Editing a nanobody against NADH dehydrogenase assembly factor 3

The starting design is a 121-residue nanobody that sits across a strand and a neighbouring helix of its target, NADH dehydrogenase [ubiquinone] 1 alpha subcomplex assembly factor 3. All structures and binding effects here are model predictions, so experiments might show something different.

Target sequence: MFIEGYSTRGFTISGDVVVGPCAILPRSILQWNVGSHRDISHESLSLFRLLEPQIEILVLGTGDRVERLHPATLKQMRECGIAVEVQDTANACATFNFLMNERRMVAAGLIPPRGTYGV

Starting nanobody: QVQLQESGGGLVQPGGSLRLSCAASGFTISDYFMSWVRQAPGEGREWVSSIGSLSGLTYYADSVKGRFTIARDNVKNTLYLLMDSLKSDDTAVYYCARGPGYGKHKDPAYWGQGTQVTVSS

This is the structural model for those sequences.
């Protein structure tokens, strides 16, 4: 899996186009039922916790900027042995591609950026 | 106004040690995946080490594992690279970067002006 591009509409991942927020899993790419960082919860992250084989790292892209997630949600992920990296979506894409290139067991939950700084 | 300023480079004999510093302003380094990247004369940039934001997990290129240590001081908002057992192959300009430094994907990355490390006998 490799993220080739992103826009306000979604993502291009290994030749596939996903409109809107997406989840990148080791063997699949899904639409993710998360419209904003506020929707990231125990429930929206359950798909990452249930993966086999288990992932080491979850990269979350929260849109235009790094957003804080609820501490309890992050704690639940750590208790499952999953390290979470929360970043703005642009940096999250780069971090995900880097970790994939390092052959790590990584997944991603990505929210498209909403605004562009500039024109 | 994101800025990164590297320092601490110099001339050192093989087997020596150096500590590089990267002072950050305009953002909080603990909120970001942060990296060291180096460039030897006539070569492309090579990723060296990274530290994760929330997790604090550290990552190292195979060429530096066991010799280099990445660290950060959140009070000083400063990233460090502790380099031990230096070799001539480590001679390069070292850059601090926000994000993985560079990759095949077009991502916003910020980096400093670099600090020269020279390892020669």
């Amino acid at each position: 899996m490799f993220i080739e591009g992103y826009s306000t509409r979604g993502f291009t991942i290994s030749g596939d186009v996903v409109v809107g927020p997406c989840a990148i899993l080791p063997r699949s790419i899904l639409q993710w039922n998360v419209g904003s960082h506020r929707d990231i919860s125990h429930e929206s992250l359950s798909l990452f916790r249930l993966l086999e084989p288990q992932i080491e790292i979850l990269v979350l892209g929260t849109g235009d900027r790094v957003e804080r997630l609820h501490p309890a949600t992050l704690k639940q992920m750590r208790e499952c042995g999953i390290a979470v990296e929360v970043q703005d979506t642009a940096n999250a894409c780069a971090t995900f591609n880097f970790l994939m290139n390092e052959r790590r067991m990584v997944a991603a939950g990505l929210i498209p950026p909403r605004g562009t700084y500039g024109v | 106004q994101v800025q990164l300023q590297e320092s601490g480079g110099g001339l050192v004999q093989p087997g020596g040690s150096l500590r590089l510093s990267c002072a950050a302003s305009g953002f909080t380094i603990s909120d970001y995946f942060m990296s060291w990247v180096r460039q030897a004369p006539g070569e492309g940039r090579e990723w060296v080490s990274s530290i994760g934001s929330l997790s604090g997990l550290t990552y190292y290129a195979d060429s530096v594992k066991g010799r280099f240590t990445i660290a950060r001081d959140n009070v000083k908002n400063t990233l460090y690279l502790l380099m031990d057992s230096l070799k001539s192959d480590d001679t390069a300009v070292y850059y601090c970067a926000r994000g993985p430094g560079y990759g095949k994907h077009k991502d916003p990355a910020y980096w400093g002006q670099g600090t020269q490390v020279t390892v020669s006998s």

Residues are numbered sequentially along each chain, not by an antibody scheme. In the binder's CDR2, Ser53 and Ser55 hydrogen-bond to Glu85 on the target strand, while Leu54 rests against target Leu74 and Val86. Binder Phe33 (CDR1), Trp47 (framework), Tyr59 (CDR2) and Pro100 (CDR3) cover the target helix around Phe98, and binder Tyr32 (CDR1) meets Val66 in a target loop. This design is the first baseline, the best design so far against which a mutant is compared.

The first mutant pairs Y102R and K106M in CDR3 and is expected to help. Neither old residue keeps a steady hold on the target. Binder Arg102 now lies against target Phe98 and forms a salt bridge with target Glu102, while the flexible, nonpolar Met106 settles against target Ile3 through Tyr6 and Cys93. Binder Asp31 and Tyr32 also pick up target Val66 and Asn91, respectively. Either edit could account for the gain, and both enter the baseline.

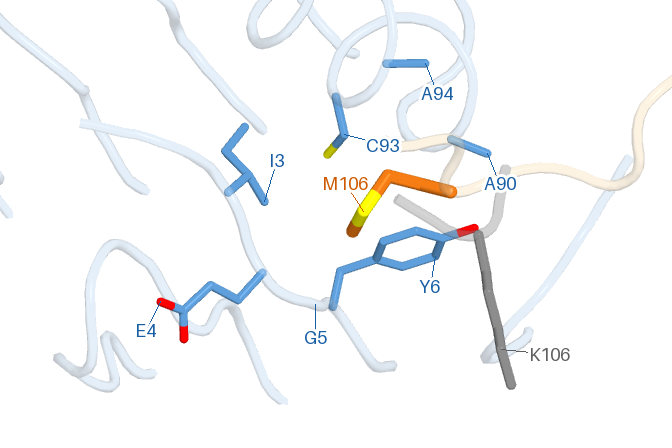
K106M, with the old side chain in gray, the new one in orange, and target residues including Ile3, Tyr6 and Cys93 in blue. The close-ups each come from a single predicted structure, whose polar contacts are dashed; only those that persist from model to model count as bonds in the text.

Y59D in CDR2 is expected to hurt badly. The tyrosine ring covers target Leu99, whereas aspartate gives up that contact and brings a negative charge near target Glu102. Lost packing and repulsion probably both contribute. The baseline keeps Tyr59.

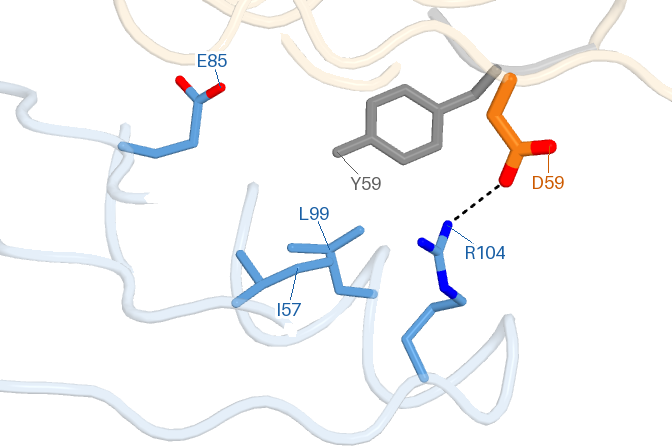
Y59D beside target Ile57, Glu85, Leu99 and Arg104.

Together, L54F and M106A are expected to hurt. Binder Phe54 keeps target Val86 but loses Leu74, and binder Ala106 only grazes target Ala94, leaving the methionine's patch uncovered. Binder His105 gains a hydrogen bond to the backbone of target Glu4, but the recently gained CDR1 contacts disappear. Both edits reduce packing, so the blame cannot be divided, and neither is kept.

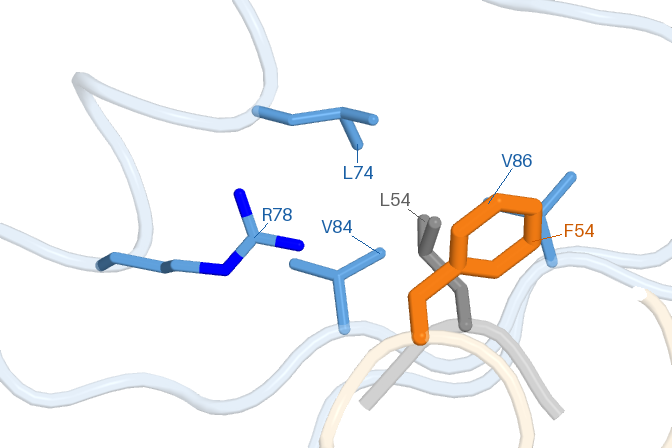
L54F with target Leu74, Arg78, Val84 and Val86.

The mutant with S53L and S55I is expected to hurt severely and is dropped. Both binder serines hydrogen-bond to target Glu85 in the baseline, whereas the mutant has no reliable placement on the target. Branched side chains without hydroxyls may crowd the strand and leave its acid short of partners.

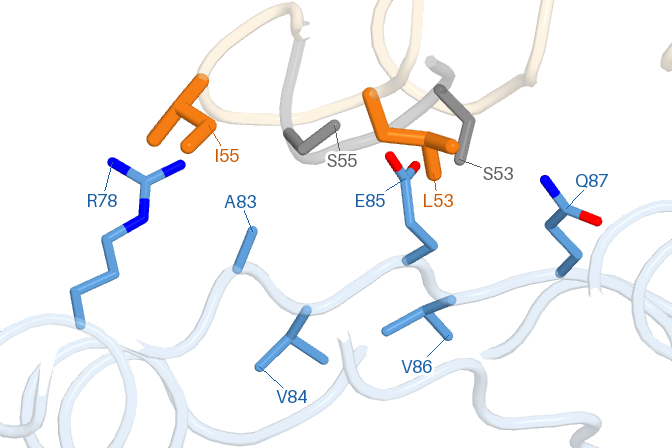
S53L and S55I with target Arg78 and Ala83 through Gln87.

Combining Y32L with S55Y is expected to help. Binder Leu32 only brushes target Asp88 and Asn91, where tyrosine rested on Asn91. Position 55 trades its bond to target Glu85 for a longer reach: Tyr55 hydrogen-bonds to the backbone of target Leu69 and lays its ring against Leu74 and Val86. The binder shifts, its Leu54 leaving target Leu74 for Val66 and Arg68, and its Leu57 gaining target Glu85. The contacts suggest a role for Tyr55, although this pair does not isolate it. Both edits are carried forward.

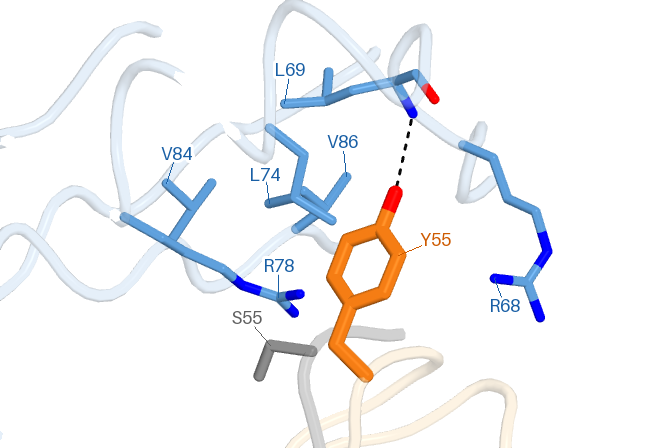
S55Y with target Leu69, Leu74 and Val86, the old binder laid onto the new pose.

L57G is expected to hurt greatly. Binder Leu57 lies along the target strand at Ala83, Val84 and Glu85, and with glycine no dependable complex emerges. Removing the side chain takes away that cover and may also loosen CDR2. Leucine stays.

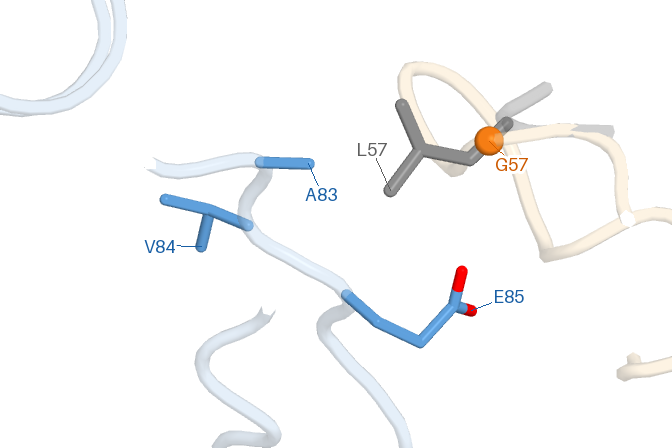
L57G with target Ala83, Val84 and Glu85, the mutant laid onto the baseline pose.

With F33L and L54R, the change is expected to hurt heavily, and the baseline stands. Binder Phe33 normally sits on target Thr95 and Phe98, and binder Leu54 on target Val66 and Arg68, but the mutant's position is uncertain. Leucine may cover the helix less well than phenylalanine does, and arginine may be repelled by target Arg68.

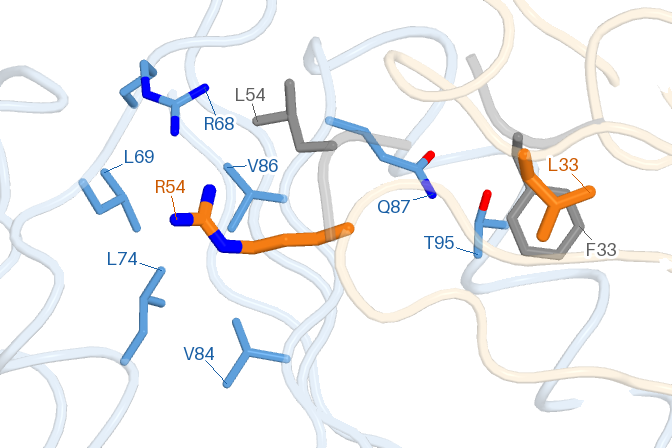
L54R and F33L with target residues including Arg68, Val86 and Thr95.

D31R combined with L54R is likewise expected to hurt a great deal and is discarded. Both original residues touch target Val66, and the mutant finds no convincing fit. Adding positive charge near the loop bearing target Arg68 is a plausible cause. L54R is shared with the previous mutant, which makes it suspect, but it is not tested alone.

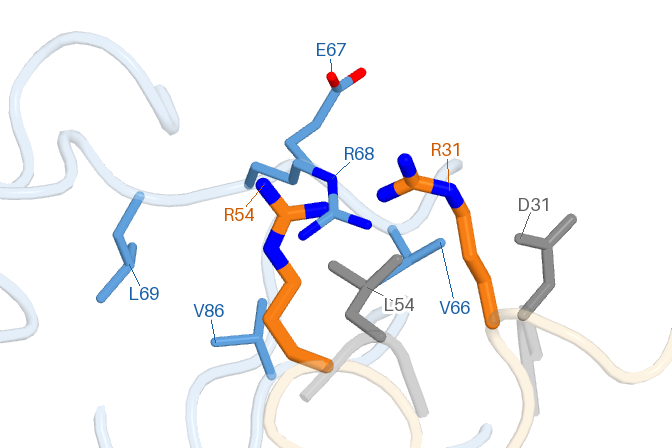
L54R and D31R with target Val66 through Leu69, the mutant laid onto the baseline pose.

On its own, G52H is expected to hurt sharply. Binder Gly52 makes only glancing contact with target Glu85, yet the histidine version cannot be placed with confidence. There may be no room for a ring here, or CDR2 may need glycine's backbone freedom. Glycine is retained.

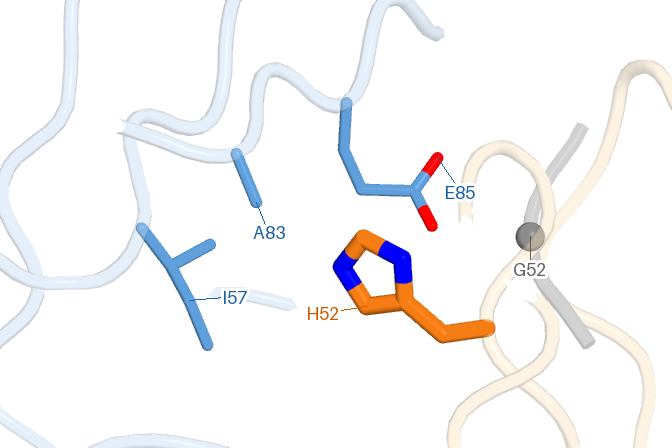
G52H near target Ile57, Ala83 and Glu85.

The pair F33Y and S53K is expected to hurt badly and is set aside. In the baseline, binder Phe33 covers the target helix, while binder Ser53 bonds through its backbone to target Glu85 and has another hydrogen bond to the backbone of target Val86. The mutant gives no trustworthy contacts to compare. A long, charged lysine could disrupt that close approach, and the added hydroxyl at position 33 could be costly to bury.

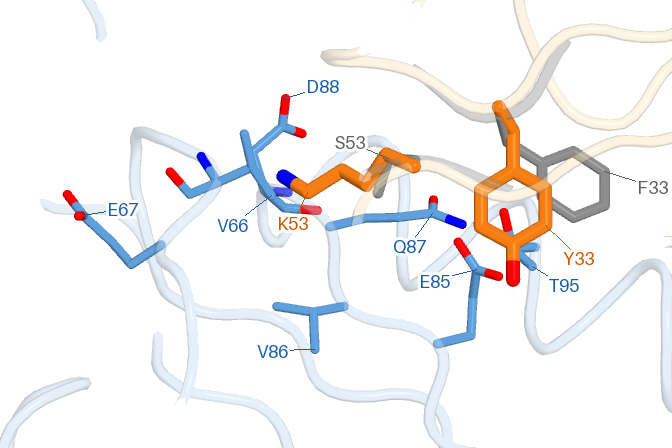
S53K and F33Y with target Glu85, Val86 and Thr95, the mutant laid onto the baseline pose.

Making G52I and L57Q together is expected to hurt severely. The original residues face the target strand around Glu85, and the mutant has no well-defined binding position. Isoleucine adds branched bulk where space is probably tight, and glutamine makes a nonpolar contact polar. Either might be enough, and neither is adopted.

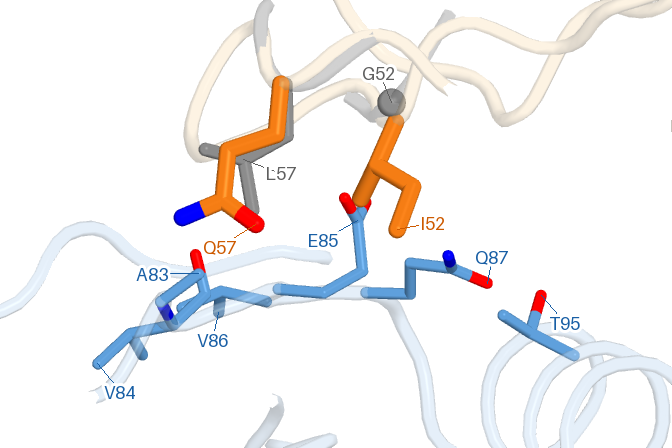
L57Q and G52I with target Ala83 through Gln87, the mutant laid onto the baseline pose.

Y55E is expected to hurt heavily. Binder Tyr55 bonds to the backbone of target Leu69 and covers Leu74 and Val86, but with glutamate the binder's placement becomes unreliable. A shorter, charged side chain is probably a poor substitute for a ring against this nonpolar surface. Tyrosine remains.

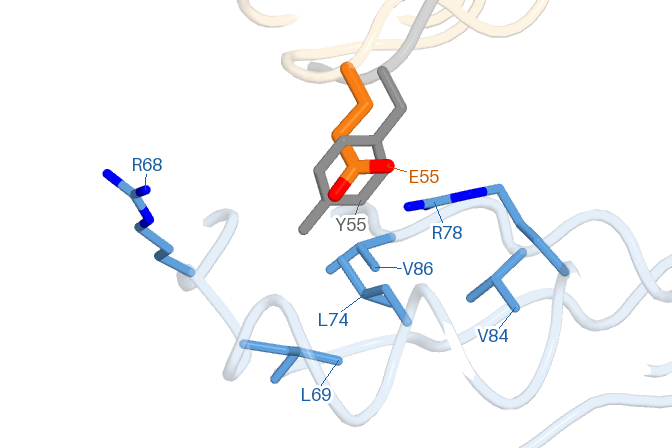
Y55E with target residues including Leu69, Leu74 and Val86.

L57F plus Y59I is expected to hurt greatly, leaving the baseline unchanged. Binder Phe57 touches target Ile57 and Ala83 but gives up Val84 and Glu85. Binder Tyr59, which by now contacts target Ile57 and Leu99 and hydrogen-bonds to Glu85, becomes an isoleucine resting on target Phe98. The binder moves, and although its Phe33 gains target Glu85, its Leu54 and Tyr55 lose their hold on the target loop. Nonpolar character alone seems insufficient without the matching shape.

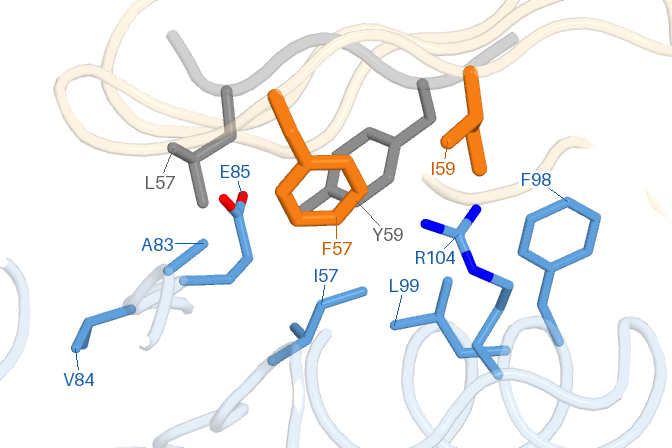
L57F and Y59I with target residues including Ile57, Ala83, Glu85, Phe98 and Leu99.

The single edit S53A is expected to help and joins the baseline. Binder Ala53 keeps the backbone hydrogen bond to target Glu85 and loses serine's bond to the backbone of target Val86. The contacts do not explain the gain. Small size may matter more here than a hydroxyl, which would also fit the mutants containing S53L and S53K.

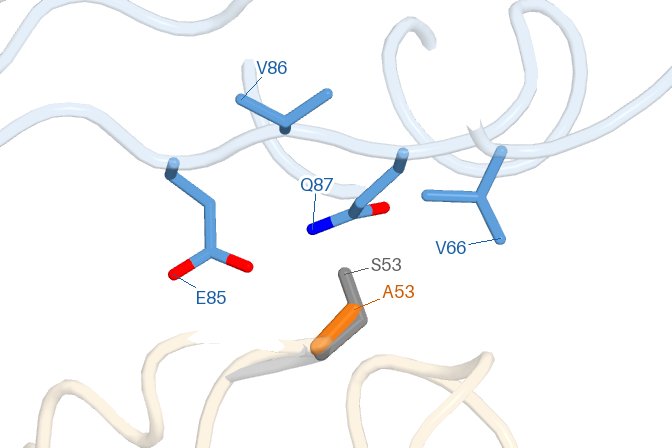
S53A with target Val66, Glu85, Val86 and Gln87.

With Y55H, the swap of rings is expected to hurt badly. Binder His55 lies against target Arg78 and Ala83, giving up tyrosine's contacts with Leu69, Leu74 and Val86. The binder shifts, its Asp31 and Leu54 leaving target Val66 and its Trp47 leaving target Glu102. The smaller, more polar ring probably cannot both cover the nonpolar patch and reach the loop backbone. The baseline keeps Tyr55.

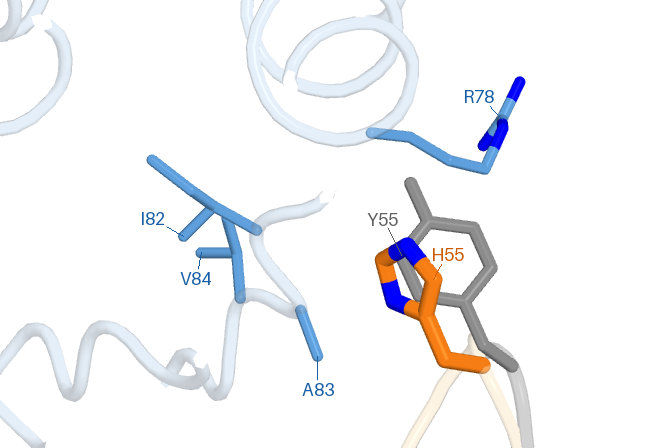
Y55H with target Arg78, Ile82, Ala83 and Val84, the old binder laid onto the new pose.

Pairing D31I with R102E is expected to hurt severely, and neither edit is kept. In the baseline, binder Asp31 touches target Val66, and binder Arg102 rests on target Phe98 while forming a salt bridge with target Glu102. The mutant has no dependable fit. Reversing the charge plausibly turns that attraction into repulsion, though D31I may contribute too.

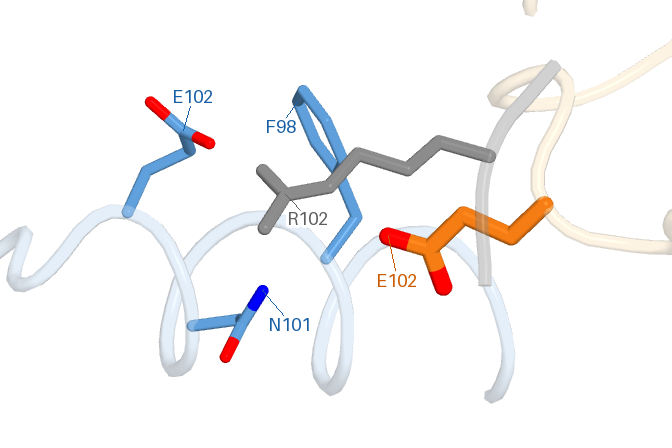
R102E with target Phe98, Asn101 and Glu102.

The best design overall carries Y32L, S53A, S55Y, Y102R and K106M. Relative to the start, these edits together are expected to help greatly, and the interface is predicted with confidence.

Final nanobody: QVQLQESGGGLVQPGGSLRLSCAASGFTISDLFMSWVRQAPGEGREWVSSIGALYGLTYYADSVKGRFTIARDNVKNTLYLLMDSLKSDDTAVYYCARGPGRGKHMDPAYWGQGTQVTVSS

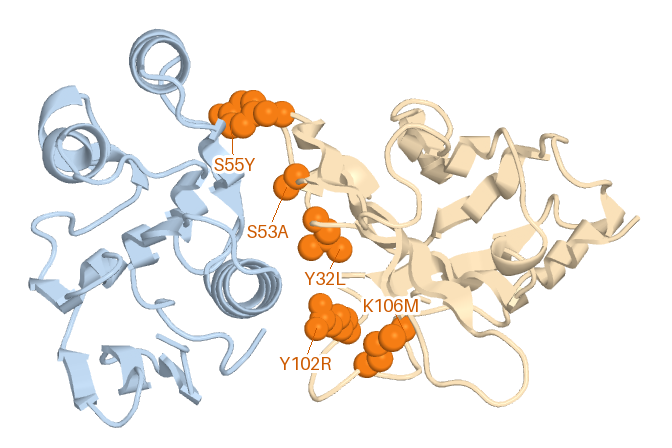
The whole final complex, with the target in pale blue, the binder in pale orange, and side chains that differ from the start as orange spheres.

Against this target, the predictions favor a CDR2 fitted closely to the strand around Glu85. On the binder, that means glycine at 52 and a small residue at 53, with alanine preferred, and leucines at 54 and 57 to cover the target's Val66 loop and its strand. Tyrosine is favored at both 55 and 59, where it combines nonpolar packing with a hydrogen bond, to the backbone of target Leu69 and to target Glu85, respectively.

On the target helix, the predictions favor keeping binder Phe33, Trp47 and Pro100 around target Phe98, with arginine at binder position 102 to pair with target Glu102. Binder Leu32 and Met106 arrive alongside other edits and are not among the final design's main contacts, so their own value is uncertain. The changes to avoid on the binder are bulk at 52 or 53, acids at 55, 59 or 102, histidine at 55, arginine at 54, and loss of leucine's shape at 57, bearing in mind that several of these are seen only in paired edits.